# A nanobody against PilZ

PilZ is a bacterial protein involved in the assembly of type IV pili.

Target sequence: MAQTTLSNDSIPVTEPMDSAAAPRPSVMSLSIRDKSSLHAAYMAFVDGGGLFIPTARPARLGDEIYALLSLMDEPGRMPVPGSVCWITPAGVPGRPQGIGVRFARNEAGEQARVRIETLLGGTQKAERVTHTI

Starting nanobody sequence: DVQLVESGGGLVQAGGSLGLSCAASGTISRPLLMGWYRQAPGKQREMVATSLIDGSTEYADSAKGRFTISRDNAKNTVYLQMNSLKPEDTAVYYCNYIPLPNRGDTAEYWGQGTQVTVSS

In silico complex, binder last:
Amino acid sequence: MAQTTLSNDSIPVTEPMDSAAAPRPSVMSLSIRDKSSLHAAYMAFVDGGGLFIPTARPARLGDEIYALLSLMDEPGRMPVPGSVCWITPAGVPGRPQGIGVRFARNEAGEQARVRIETLLGGTQKAERVTHTI
Amino acid sequence: DVQLVESGGGLVQAGGSLGLSCAASGTISRPLLMGWYRQAPGKQREMVATSLIDGSTEYADSAKGRFTISRDNAKNTVYLQMNSLKPEDTAVYYCNYIPLPNRGDTAEYWGQGTQVTVSS
């Protein structure tokens, strides 16, 4: 049925498994200082663009996230709405633990995609390893 | 069309307390972030405390345990309670506001600042 559904039993189905009381965060900060790091985080294969955020915080597919991005030498911070579309658990060789956030299909998400792709220029087509694909 | 009005600054003796407030007015969406930054003479502006829409807070190491940020979403107001003040806390304190990004509005808004002076 759903091909993106994980089949192992380590992922909570309905409620958080641990005793942590903190709500699942809806805002995450990410500071990216150079093109290489931006390329590694950018999920070009995601329709509308996406960004990988290294984190150990629990998340579920579909969770809504606001990413506060500080990009290289760009002034200010750019808030980007999106939803969790990717989860890398701890212990995957060669991949940091974290989540991928698909940009929202609205004006703010599109502006983020265009800005990031402009900053990357031709390097988004490089064959260098990213955090996801 | 967003205006930030800070109040509560002033002169206080070391070890004292001071409460700052900042009200956002105008055509405002629900705030993603409201917070406080400060800038001492000859130094860069630095984060002091932030309050995020999800209820989480962040503090600079220099503020932890002494300062408390809180917010009233109904009034679009953020507060900073500053206790155990030190001369090193002397600075202009700025209110900061980031709206939810919904029609491409990504502006980051700042107040004009309020002076806090801590005498020894």

The site combines a hydrophobic patch on the target's strands (Val27, Tyr66, Leu68, Pro79 and Pro81) with a neighbouring loop bearing Arg77. The binder initially covers the patch with Leu32 from CDR1, Leu52 from CDR2, and Ile98, Leu100, Pro101 and Thr106 from CDR3. Its Tyr37, Asn96 and Glu108 hydrogen-bond to Arg77.

Each chain is numbered sequentially, without an antibody numbering scheme. All structures and binding outcomes here are computed predictions, not measurements. Every candidate carries replacements in the current lead, at first the starting nanobody, and is compared with it.

## CDR2 and CDR3 along the target's strands

The verdict on D54R with I98F is much poorer predicted binding. Originally, the binder's Asp54 grazes target residues Pro25 to Val27, while Ile98 rests on Pro79. The candidate has no reliable pose. Either the reversed charge or the bulkier ring could be responsible.

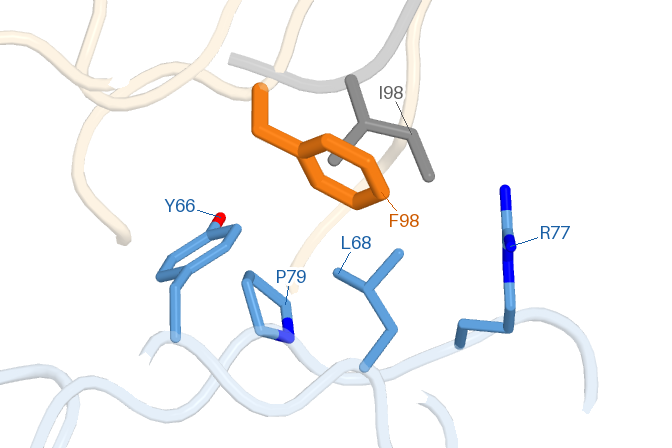
I98F near target Tyr66, Leu68, Arg77 and Pro79, with the old side chain gray, the new one orange and target residues blue. The close-ups each come from a single predicted structure, whose polar contacts are dashed; a bond that most other predictions lack is treated as absent in the text.

Once D54G and P101R are introduced, the binder is predicted to hold the target far more loosely. Glycine removes the carboxylate at 54, and arginine puts a flexible, charged chain where Pro101 lies against the target's Tyr66, Pro79 and Pro81. No dependable pose emerges, and the two effects cannot be separated.

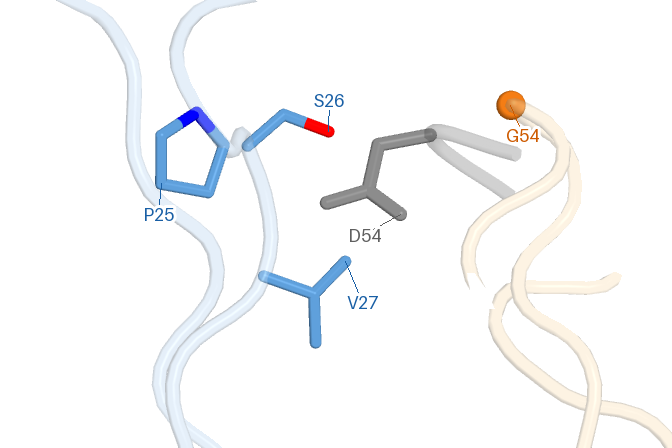
D54G, laid onto the earlier design's pose, beside target Pro25, Ser26 and Val27.

D54N with G104S makes predicted binding much weaker. Asparagine keeps the shape of Asp54 but not its charge. Serine restricts the backbone at Gly104, which skims the target's helix at Glu107, Ala108 and Gln111. Such light contacts do not explain why the pose becomes uncertain.

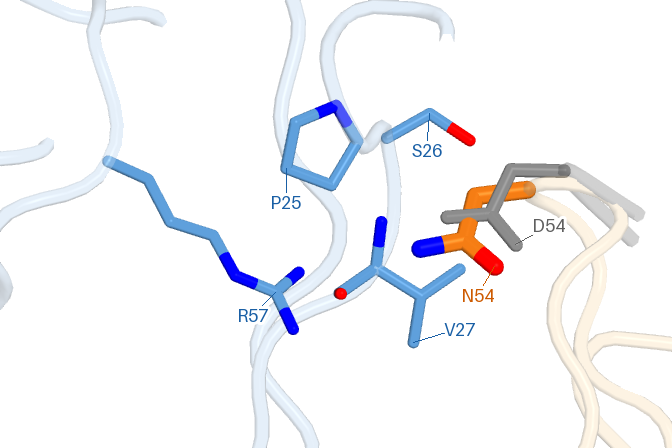
D54N, laid onto the earlier design's pose, with target Pro25, Ser26, Val27 and Arg57.

## The surface around target Tyr66

With L100W in place, the modelled complex is weaker than the current lead's. Leu100 in CDR3 lies against the target's Tyr66, whereas the tryptophan variant has no reliable pose. The large, rigid indole probably fits this spot less well than an aliphatic chain.

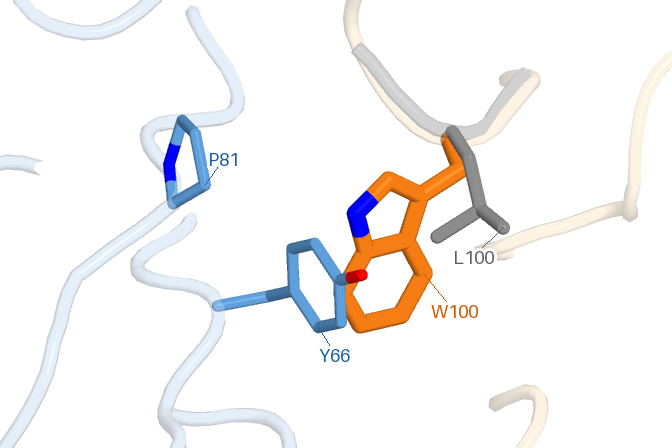
L100W, laid onto the earlier design's pose, near target Tyr66 and Pro81.

For L32I, predicted binding is essentially unaffected. Leu32 touches the target's Tyr66 and Leu68, while isoleucine keeps Tyr66 and trades Leu68 for Val27 and Pro79. The patch seems to accept either isomer, and the lead keeps leucine.

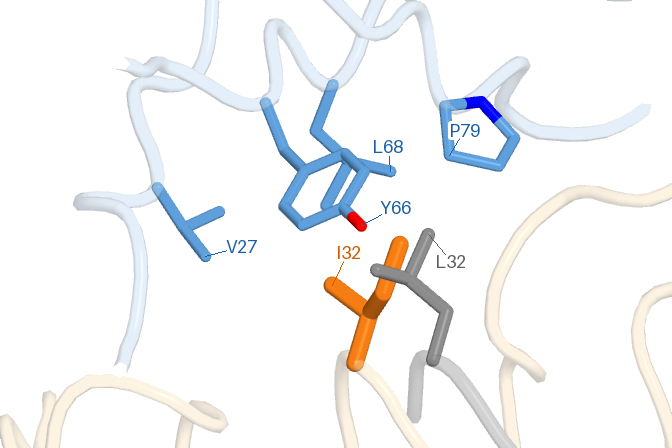
L32I among target Val27, Tyr66, Leu68 and Pro79.

Given I28T and I53L, the binder is expected to grip the target more tightly. Position 28 in CDR1 makes no lasting contact with either side chain. In CDR2, Ile53 only brushes the target's Val27, but Leu53 settles against Tyr66, and neighbouring Asp54 gains a salt bridge to target Arg57. A better seated CDR2 is a plausible explanation, although neither replacement is isolated. This candidate becomes the current lead.

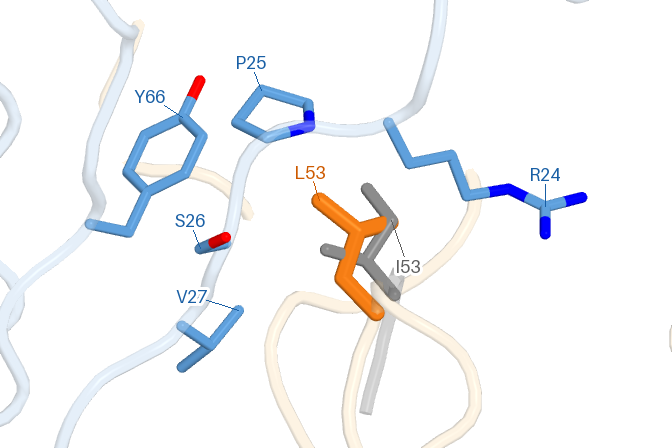
I53L with target Arg24, Pro25, Ser26, Val27 and Tyr66.

R30D with L100G weakens predicted binding. Neither residue at CDR1 position 30 holds a steady contact, and Gly100 gives up the leucine's contact with target Tyr66. The binder shifts: Tyr37 and Glu108 reach target Gly76, and Leu53 forms a backbone hydrogen bond to Arg24, but Leu32 leaves Pro79, and Pro101 leaves Pro79 and Pro81. The lost hydrophobic packing may outweigh the gains. The lead is retained.

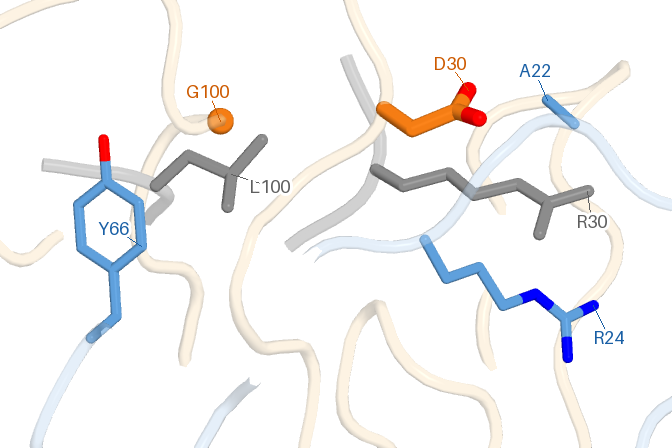
R30D and L100G with target Ala22, Arg24 and Tyr66.

## The target's helix and Arg77 loop

With T28I and N102G, the target is predicted to be engaged about as well as by the current lead. The restored Ile28 still makes no lasting contact. In CDR3, Asn102 has none either, and Gly102 merely grazes target Ala108. Both positions appear peripheral, and neither replacement is kept.

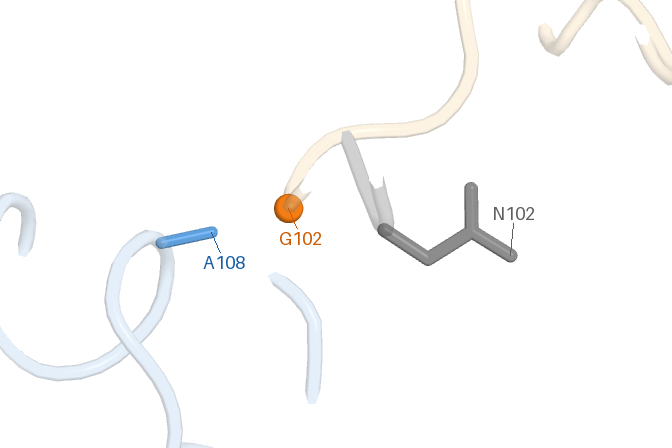
N102G beside target Ala108.

The predicted result of L100R with E108L is far poorer binding. Arginine brings charge to the hydrophobic contact with target Tyr66. Leucine cannot reproduce the binder Glu108's salt bridge to Arg77 or its hydrogen bond to that residue's backbone. Either mismatch could account for the lack of a reliable pose.

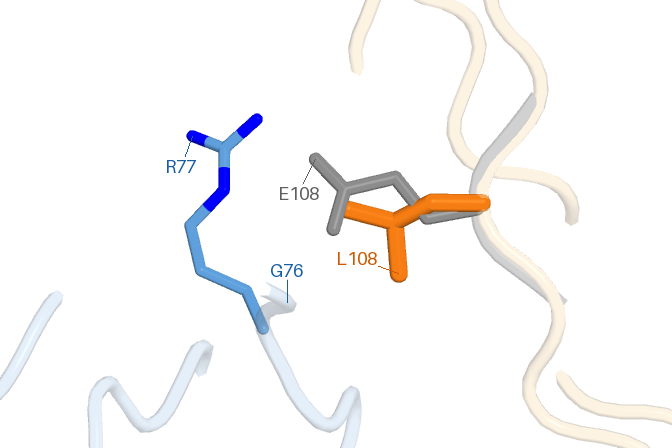
E108L, laid onto the earlier design's pose, near target Gly76 and Arg77.

## CDR1 and CDR2 across the strand surface

Once L33V and D54M are made, the modelled grip is far looser, with no trustworthy pose. Leu33 in CDR1 only skims the target's Leu68 and Arg77. Asp54, in this lead, rests on Ser26, hydrogen-bonds to the Val27 backbone and pairs with Arg57. Methionine cannot supply those polar interactions.

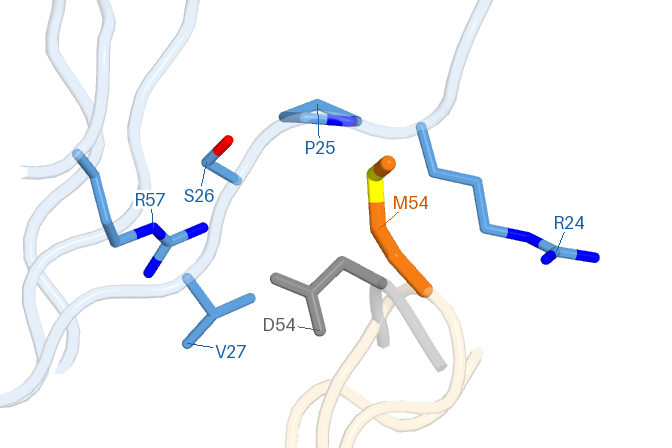
D54M, laid onto the earlier design's pose, with target Arg24, Pro25, Ser26, Val27 and Arg57.

L33D makes predicted binding much weaker. Although the target's Arg77 is near Leu33, offering it an aspartate yields no dependable pose. A carboxylate beside hydrophobic Leu68 may lose its water without finding adequate partners.

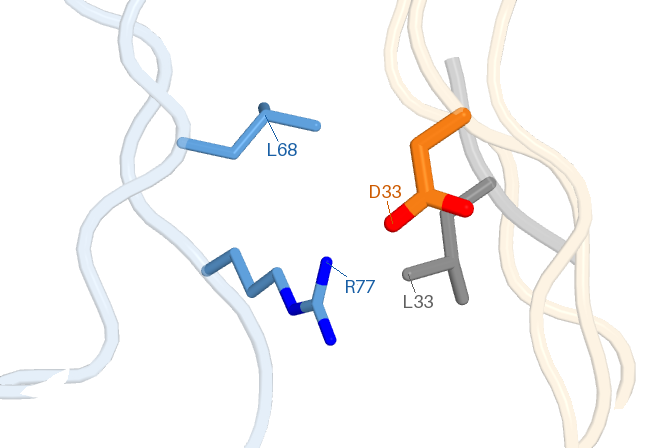
L33D near target Leu68 and Arg77.

With L33V alone, the target is predicted to be engaged better than by the current lead. Valine sits against the target's Leu68, which leucine only brushes, suggesting that a smaller, uncharged residue suits this spot. The result also implicates D54M in the earlier pair's decline. Val33 is carried forward.

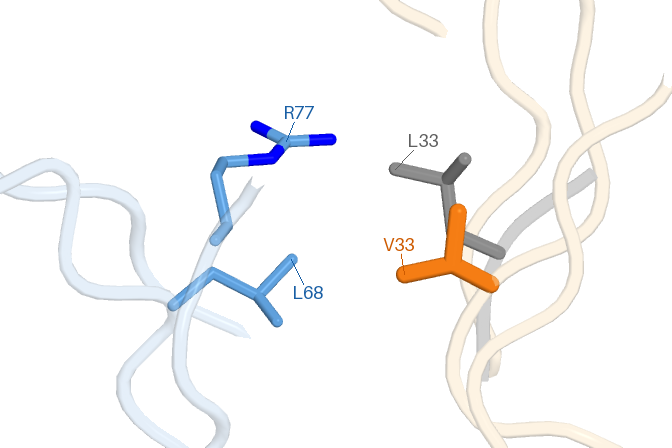
L33V near target Leu68 and Arg77.

## The rim and centre of the hydrophobic patch

The outcome for G55R with P101L is much poorer predicted binding, with an uncertain pose. Gly55 in CDR2 lies just beside target Arg24, so arginine risks charge repulsion. Leucine at 101 stays hydrophobic but loses the rigid ring that meets Tyr66, Pro79 and Pro81. Either could be at fault.

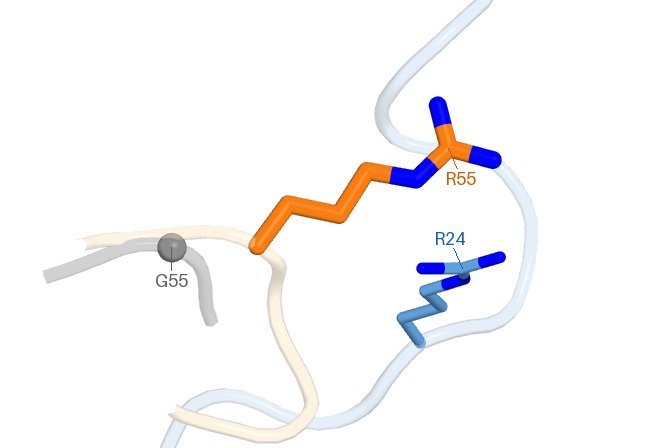
G55R beside target Arg24.

When V33L and P101R are combined, the binder is expected to attach far more loosely, and no reliable pose is found. The first undoes the valine fitted against target Leu68, and the second replaces the proline facing Tyr66, Pro79 and Pro81. Because earlier leads tolerate Leu33, Arg101 is the likelier main cause.

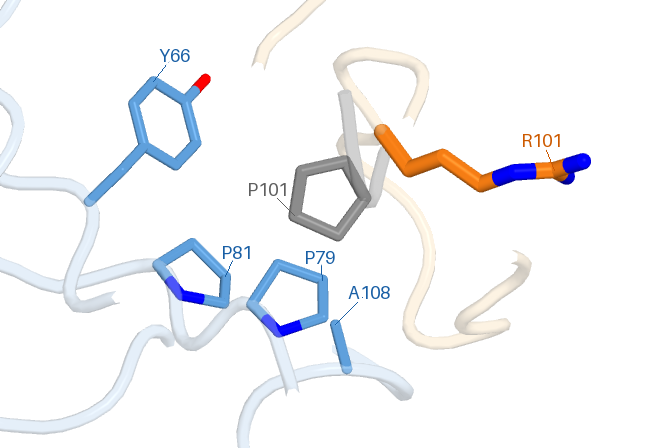
P101R, laid onto the earlier design's pose, with target Tyr66, Pro79, Pro81 and Ala108.

V33G with L100I strengthens predicted binding. Gly33 gives up the valine's contact with target Leu68, which the binder's Ile98 now reaches. Ile100 stays against Tyr66, while Leu53 loses touch with it. The smaller residue at 33 may leave room for CDR3 to settle, but neither replacement can be credited alone. Both enter the current lead.

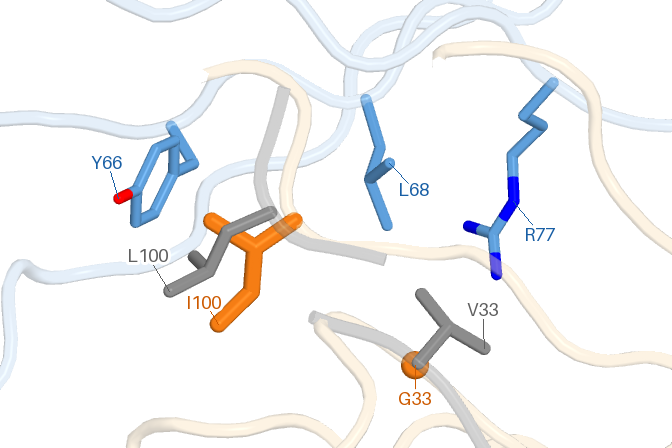
L100I and V33G with target Tyr66, Leu68 and Arg77.

With L32T and P99Y, predicted binding falls far below the current lead's, and the pose is unresolved. Leu32 spans the target's Val27, Tyr66, Leu68 and Pro79, a surface that small, polar threonine would probably cover poorly. Pro99 only grazes Pro79, but tyrosine could alter the shape of CDR3. Neither is kept.

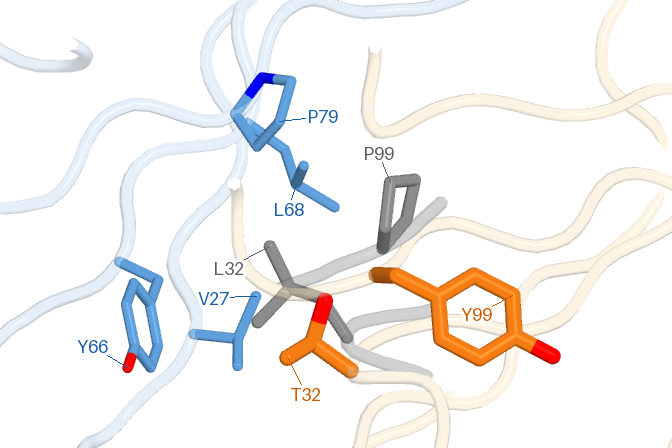
L32T and P99Y, laid onto the earlier design's pose, with target Val27, Tyr66, Leu68 and Pro79.

## What PilZ asks of a binder

The best design carries I28T, L33G, I53L and L100I. It is predicted to bind far better than the starting nanobody, with moderate confidence in the modelled interface.

Final sequence: DVQLVESGGGLVQAGGSLGLSCAASGTTSRPLGMGWYRQAPGKQREMVATSLLDGSTEYADSAKGRFTISRDNAKNTVYLQMNSLKPEDTAVYYCNYIPIPNRGDTAEYWGQGTQVTVSS

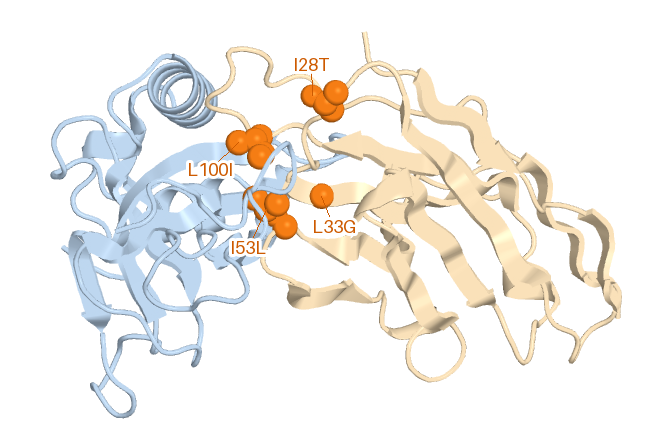
The whole final complex, with the target pale blue, the binder pale orange and side chains that differ from the start as orange spheres.

The predictions favor aliphatic cover for the target's hydrophobic patch: leucine or isoleucine at binder position 32, Leu52 on Val27, Ile98 on Leu68 and Pro79, Ile100 on Tyr66, and Pro101 against Tyr66, Pro79 and Pro81. Position 33 does best small and uncharged.

Around the patch, they favor acidic partners for the target's Arg57 and Arg77. The binder's Asp54 pairs with Arg57 and hydrogen-bonds to the Val27 backbone. Its Glu58 forms a salt bridge with Arg77, while Tyr37, Thr50 and Glu108 add hydrogen bonds to that residue.

The predictions argue against tryptophan at 100, aspartate at 33 and the loss of Asp54. Replacing Pro101 or Glu108, or putting arginine or threonine on the hydrophobic patch, also looks unfavorable, though that evidence comes only from paired replacements.